Designing a small helical binder for a bacterial thioesterase domain

This site poses a problem of mixed chemistry. Nonpolar side chains lie beside charged ones and beside loops with exposed backbone, so a binder must cover greasy patches without leaving polar groups unpartnered. The target is a thioesterase domain-containing protein from Alphaproteobacteria, and the binder is a 66-residue minibinder. Nothing here comes from binding measurements; every structure and effect is predicted.

Target sequence: MNDSQMPAAIEAHSPYSESLGMEVVAATLDEVILRMPVTRTLTNRNGVLHGGAIMSLADHAAGTATHLRLPPGAATTTLESKTNFLRPIRLGDVAEARPRPLHLGRTTMIWQTDILRSDGKLAAVVIQTQLVLEWKEPA

Starting binder: DLDALIEKYGKTSRLRYQAYFTASFLMPYANSPEFKAIVARLEETGDIKEFIYALQDFNREVGRRR

Co-folded model of the target and the binder:
């Protein structure tokens, strides 16, 4: 019910992530888990999850983890993201993202997000830097 | 009504968005005494910053129960 009175931008919550079918499995301070079913629109011509969609999932996962820790009034944006693609994820599978913190600083946070297949095997590793903006002047 | 309190005391769009975003993950606990106390405190003090910190602390606590 938390979005019933929110501005339209917040009601969309993350319209890009919703358009890719991302689902929140866990979103607590110590654990963020996202899943994204691999639908045909997310695959390349070989029937495997597009690398851009993997990067999008990891970005949203680390962004969510960062947002849950932001000082009141602060914002975040992705400064850098690097992906190593290790195994394919096929049409009909579910990609799962699990960010863990490598560095939680005042102005920067660095996350490693593991992207897993439903069988538990690692499909990608993403290292991502989030900037913390306007941290000094929360309202 | 929590949404009304956030609109009333969230002086900037960023504070309102952050309050809504953090609270959205705690809705399964909306009937808990802890969540209700956090909302009641916001109503009493009008301190949206304290409210956001309290949500973050409660979010950590419920994560440890899993």
């Amino acid at each position: 019910m938390n979005d019933s009175q929110m501005p339209a931008a917040i009601e969309a919550h993350s319209p890009y992530s919703e358009s890719l079918g991302m689902e929140v499995v866990a979103a607590t301070l110590d654990e963020v888990i996202l899943r994204m079913p691999v639908t045909r629109t997310l695959t390349n011509r070989n029937g495997v999850l597009h690398g851009g969609a993997i990067m999008s999932l990891a970005d949203h996962a680390a962004g969510t983890a960062t947002h849950l820790r932001l000082p009141p009034g602060a914002a975040t944006t992705t400064l850098e993201s690097k992906t190593n693609f290790l195994r394919p994820i096929r049409l009909g599978d579910v990609a799962e993202a699990r960010p863990r913190p490598l560095h939680l600083g005042r102005t920067t946070m660095i996350w490693q997000t593991d992207i897993l297949r439903s069988d538990g095997k690692l499909a990608a590793v993403v290292i991502q830097t989030q900037l913390v903006l306007e941290w000094k002047e929360p309202a | 009504d929590l949404d009304a309190l956030i609109e009333k005391y969230g002086k900037t769009s960023r504070l309102r968005y952050q309050a809504y975003f953090t609270a959205s993950f705690l809705m399964p606990y909306a009937n808990s005494p802890e969540f209700k106390a956090i909302v009641a405190r916001l109503e009493e003090t009008g301190d949206i910053k304290e409210f956001i910190y309290a949500l973050q602390d409660f979010n950590r606590e419920v994560g440890r129960r899993r």

The binder meets the target mainly through its second and fourth helices. Each design is made from the best design so far and compared with it. Mutations are always in the binder, and target residues are identified as such.

How do L15D and Y17R change binding, given that L15 rests on target P72 and G73, and Y17 on target P7 and I10? They erode predicted binding, and the variant has no reliable placement on the target. Putting charges against nonpolar surface is probably costly, though either mutation could be responsible.

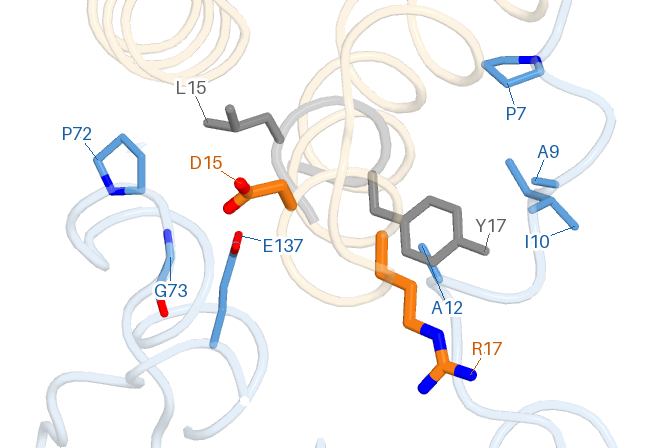
L15D and Y17R near target P7, I10, P72 and G73, with old side chains gray, new ones orange and target residues blue. Only one of the repeated predictions is pictured each time, with dashes for its possible hydrogen bonds; some don't hold up in repeat predictions, and the text doesn't count them.

Is T22L, at a second-helix position that only grazes target L68, an improvement? Yes, it is a predicted improvement and is carried forward. The new leucine packs against target L68, probably because it reaches farther than threonine and offers a wholly nonpolar surface.

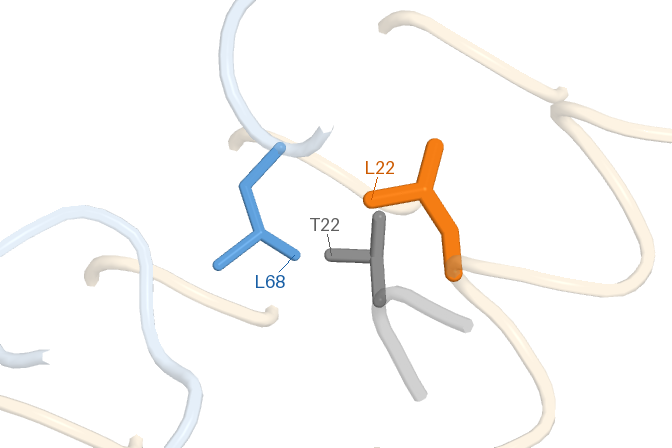
T22L beside target L68.

R14 lies against target G73, A74 and W135, Y17 brushes target H67, L22 meets target L68, and M27 meets target M6. Is it true that R14H, Y17R, L22Q and M27P together weaken binding? True, predicted binding becomes far weaker, with no dependable pose. Glutamine may undo the leucine pairing and proline may disturb the helix, but the effects cannot be separated.

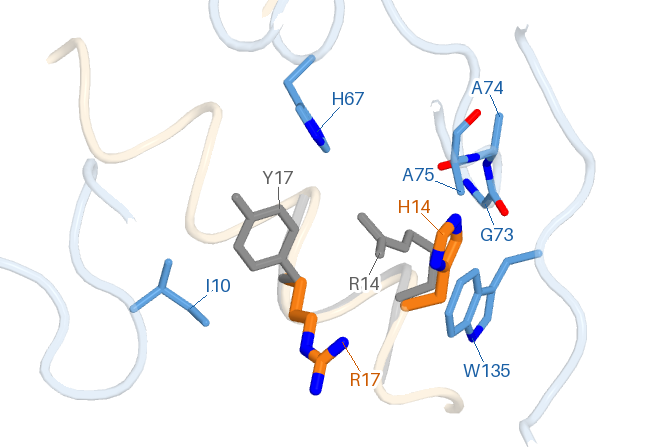
R14H and Y17R laid onto the earlier pose, near target H67, G73, A74 and W135.

Does G63N, at a fourth-helix glycine just within reach of target T28, affect binding? It seems to: predicted binding weakens. The asparagine packs against target T28 and hydrogen bonds to it, so the contacts do not explain the loss.

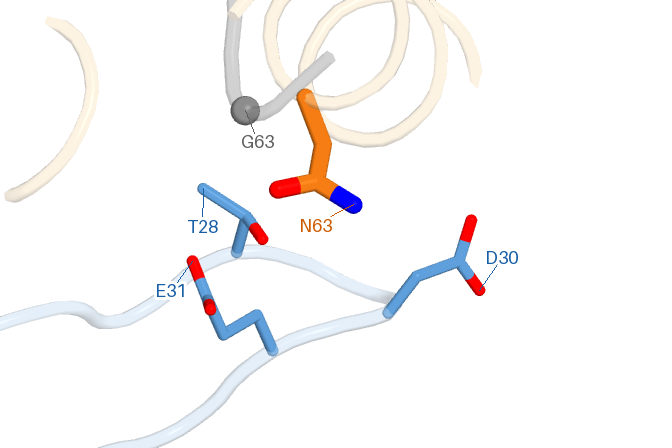
G63N near target T28, D30 and E31.

In the first helix, L2 has no lasting contact and D3 touches target P7. M27 meets target M6, while R60 lies on target L29 and D30, close to target R69. Do L2F, D3T, M27L and R60L improve the fit? Yes, modelled binding improves, and all four are kept. F2 reaches target M6, T3 skims target Q5, L27 covers target M1 and M6, and L60 still meets target L29 and D30. Extra nonpolar packing and relief of repulsion from target R69 may both help, but no single mutation can take the credit.

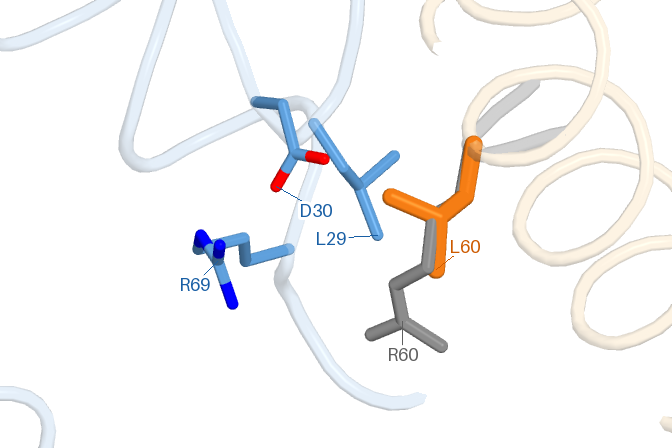
R60L near target L29, D30 and R69.

What happens with G63K, at the glycine that skims target T28? Predicted binding goes down. The lysine contacts target T28, D30 and E31 and forms a salt bridge with D30, but binder R64 loses its own bridge to that aspartate, and binder L60 slips off target L29. Since asparagine also does worse, this position may have little room for a side chain.

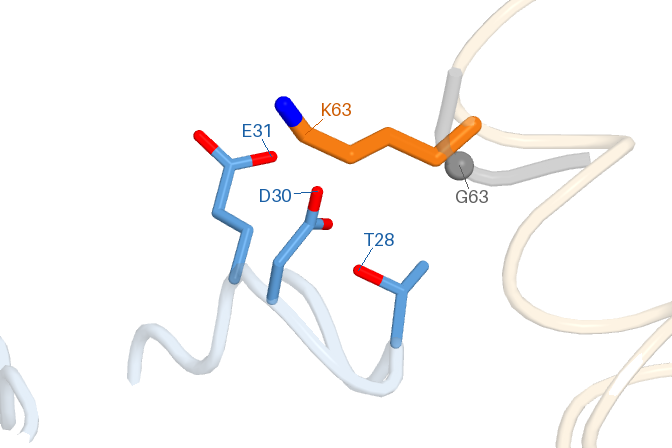
G63K near target T28, D30 and E31.

Y17 grazes target I10 and H67, F21 sits among target A12, T64, H67 and L68, and Y53 touches target P72. N59 hydrogen bonds to the backbone of target A27 and L29. What do Y17P, F21S, Y53H and N59L do to binding? They sharply erode it in the prediction, leaving no trustworthy pose. Plausible causes include a proline within a helix, the loss of a central aromatic ring, and a leucine that cannot make asparagine's hydrogen bonds.

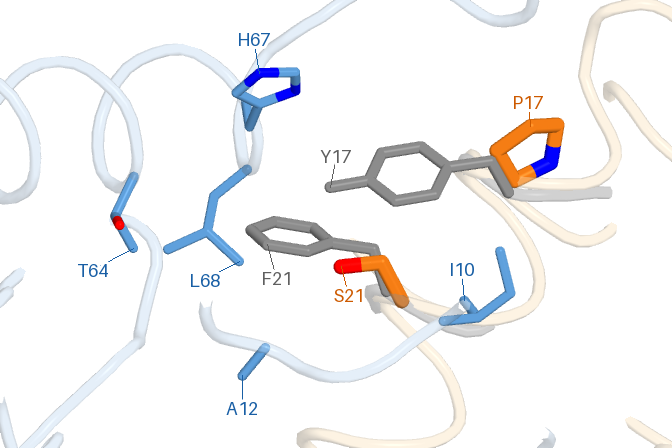
F21S and Y17P laid onto the earlier pose, near target T64, H67 and L68.

D1 makes no steady contact, and Y17 only brushes target I10 and H67. Is the design with D1S and Y17F an improvement? Yes, it is predicted to bind better, and both mutations stay. S1 remains out of steady contact, while F17 packs against target H13 and H67. Shedding the hydroxyl may let the ring settle against the histidines, although Y17F is not tested alone.

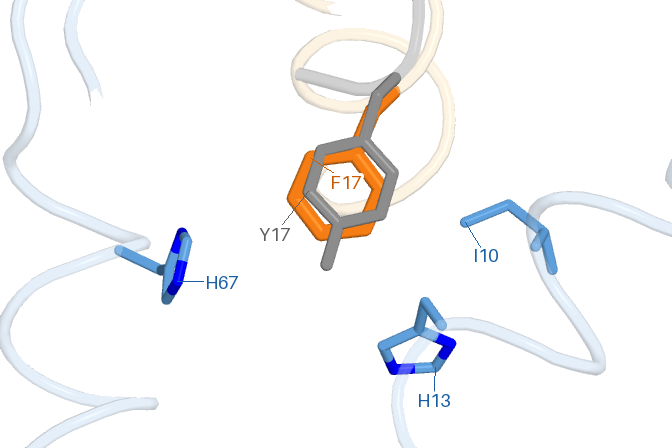
Y17F near target I10, H13 and H67.

Binder loop residue T12 touches target E137, Y20 covers target M6, P7 and I10, L22 meets target L68, and F25 meets target V24, A27 and L68. Is it true that T12N, Y20M, L22Y and F25L make a weaker binder? True, it is predicted to be far weaker, and its placement is uncertain. Removing two fitted rings while enlarging position 22 may spoil the shape of the second helix's binding face.

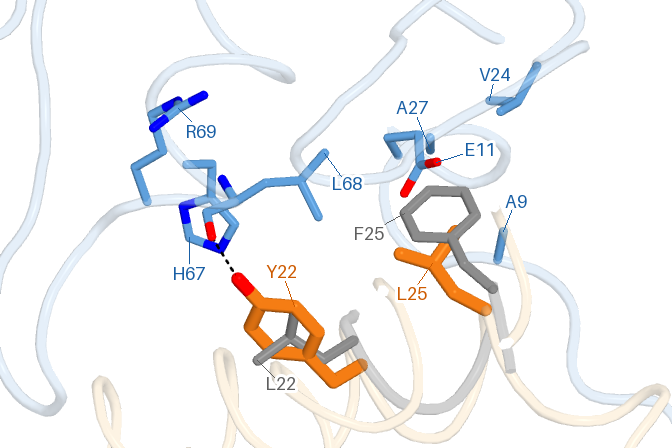
F25L and L22Y near target V24, A27 and L68.

Do L27A and L60A affect binding, with L27 resting on target M1 and L60 on target L29 and D30? They appear to: computed binding weakens. Binder A27 only grazes target M6, binder A60 keeps target L29 but not D30, and binder N59 stops packing on target L29. Alanine is probably too short at one or both positions.

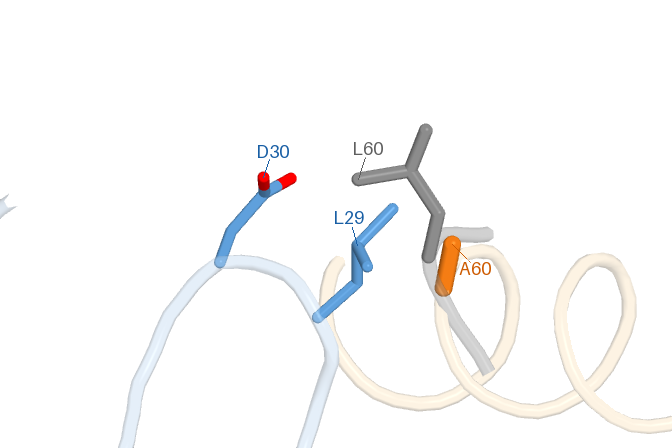
L60A beside target L29 and D30.

F25 contacts target V24, A27 and L68, and K49 lies against target P72. Do F25I and K49W improve complementarity? No, predicted binding worsens greatly, and no convincing pose emerges. Isoleucine may underfill the ring's space, or tryptophan may crowd the proline loop.

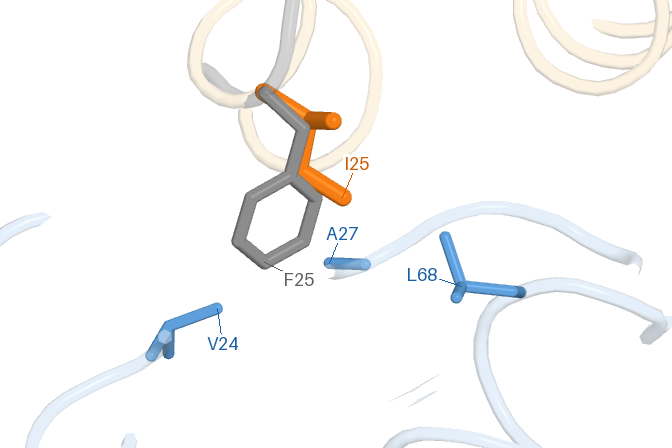
F25I laid onto the earlier pose, near target V24, A27 and L68.

What happens when Y20H replaces the tyrosine spanning target M6, P7 and I10? Binding is expected to go down. Histidine makes only glancing contact with target A8 and I10, and binder F17 loses target H13. The smaller, more polar ring seems a poorer cover for this nonpolar stretch.

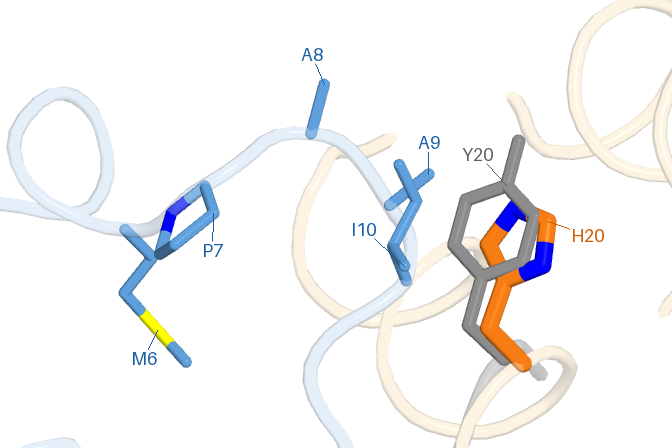
Y20H near target M6, P7, A8 and I10.

How do F25I and I52L change binding, where F25 spans target V24, A27 and L68, and I52 touches target P72? They reduce predicted binding. L52 still meets the proline, but I25 retains only target A27. Binder L22 also loses target L68, and binder N59 stops packing on target L29. The contacts point toward the missing ring, without clearing I52L.

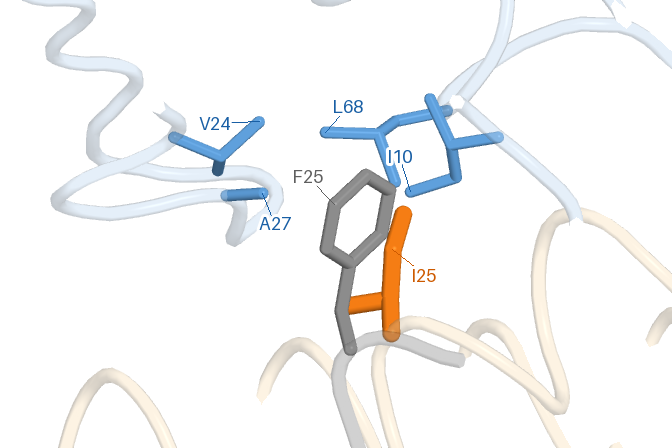
F25I near target V24, A27 and L68.

Is R14A, which shortens a side chain lying along target G73 and A75, an improvement? No, it is a predicted step backward. Alanine touches target G73 and W135, and binder S13 gains a hydrogen bond to target W135, but the contact with target A75 disappears. Arginine's long chain may supply packing that these gains cannot replace.

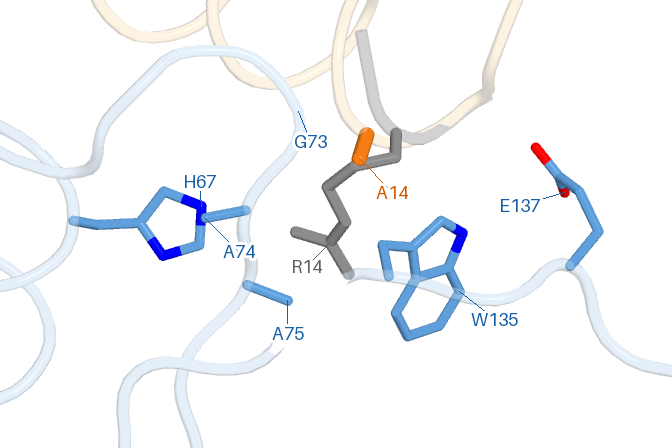
R14A near target G73, A75 and W135.

Is it true that Y53R, at a tyrosine resting on target P72, weakens binding? True, the modelled binding is weaker. Arginine still touches the proline, so the contacts offer no clear explanation. Aromatic faces often pair well with proline rings, and a flexible, charged chain may be a poorer partner.

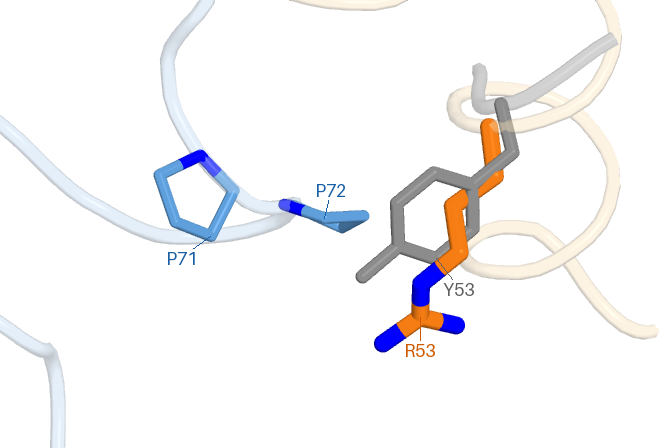
Y53R beside target P71 and P72.

F2 contacts target M6, and L60 contacts target L29 and D30. Does reverting them with F2L and L60R affect binding? It seems to: predicted binding falls. L2 still reaches target M6, while R60 keeps target L29, loses D30 and sits near the positive target R69. Charge repulsion is a plausible cause, though the smaller side chain at position 2 may also matter.

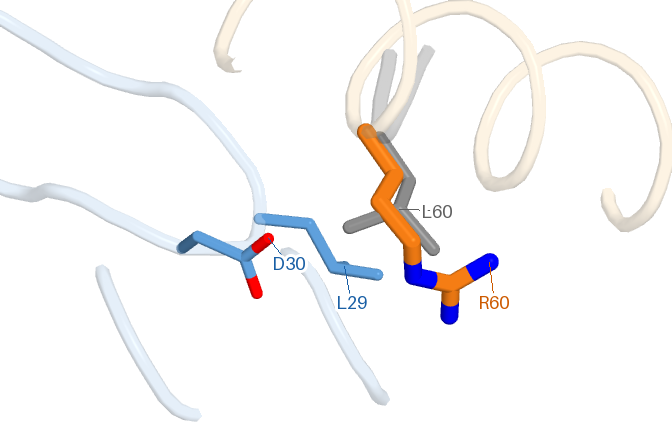
L60R beside target L29 and D30.

F2 meets target M6, L15 meets target P72 and G73, N59 bonds to the backbone of target A27 and L29, and L60 lies on target L29 and D30. Do F2Y, L15E, N59E and L60M improve the fit? No, predicted binding is much worse, with no reliable pose. The glutamates are suspects: one puts charge on a nonpolar contact, and the other cannot donate hydrogen bonds as asparagine does.

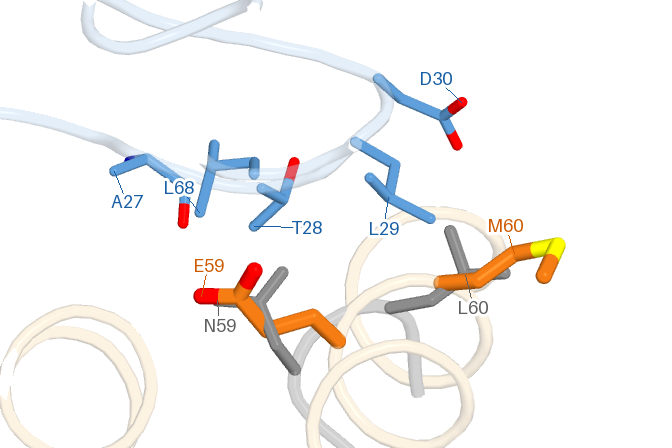
N59E and L60M near target A27, T28, L29 and D30.

What happens with L60H alone, replacing the leucine against target L29 and D30? Predicted binding drops. Histidine keeps target L29 and hydrogen bonds to target D30, but binder N59 loses its packing on target L29. As in the designs with alanine or arginine here, leucine's nonpolar bulk appears hard to replace.

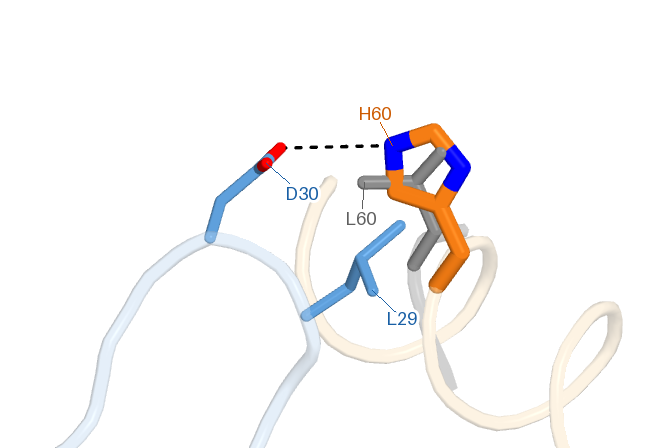
L60H beside target L29 and D30.

How do F17Y and F25L change binding, with F17 against target H13 and H67, and F25 against target V24, A27 and L68? They erode predicted binding severely. Y17 trades target H13 for I10, and L25 loses target V24. Binder L22 and N59 also lose their packing on target L68 and L29, respectively. Similar losses accompany the design with F25I and I52L, suggesting that F25 helps seat its neighbors, though F17Y may share the blame.

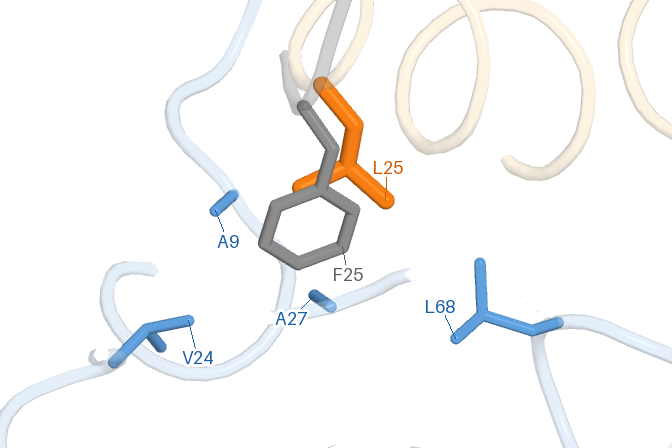
F25L near target V24, A27 and L68.

The best design overall carries D1S, L2F, D3T, Y17F, T22L, M27L and R60L. It is predicted to bind far better than the starting binder, with a confidently modelled interface.

Final binder: SFTALIEKYGKTSRLRFQAYFLASFLLPYANSPEFKAIVARLEETGDIKEFIYALQDFNLEVGRRR

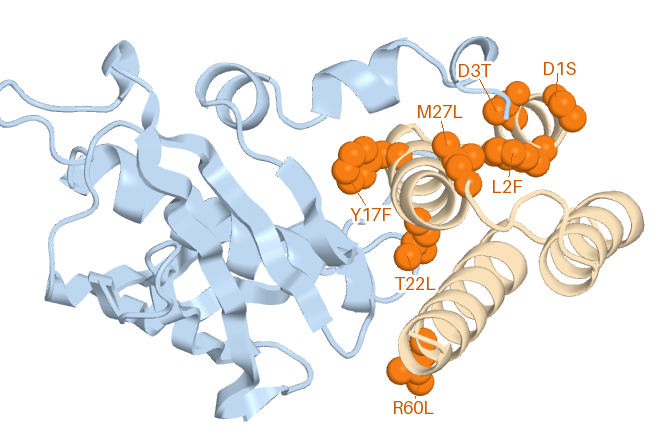
The final complex, with the target pale blue, the binder pale orange and side chains that differ from the start as orange spheres.

What does this target want from a binder? The predictions favor a nonpolar face on the second helix, with F17, F21, L22 and F25 covering the patch formed by target H13, V24, A27, T64, H67 and L68. Y20, F2 and L27 cover the target's N-terminal stretch. Single mutations support leucine at 22 and tyrosine at 20, while the case for the others rests on contacts and combined changes.

Around target P72, the favored design uses L15, K49, I52 and Y53, with the long R14 reaching target A75. Polar side chains find backbone partners: Q18 bonds to target P71 and G73, Q56 to target L68 and L70, and N59 to target A27 and L29. Nearby, the predictions favor leucine at 60 and glycine at 63.

They argue against shrinking the aromatic side chains, adding charge over nonpolar surface or placing proline in the second helix. They also caution against valuing a new hydrogen bond or salt bridge for its own sake, since every design that gains one at position 60 or 63 is predicted to bind less well.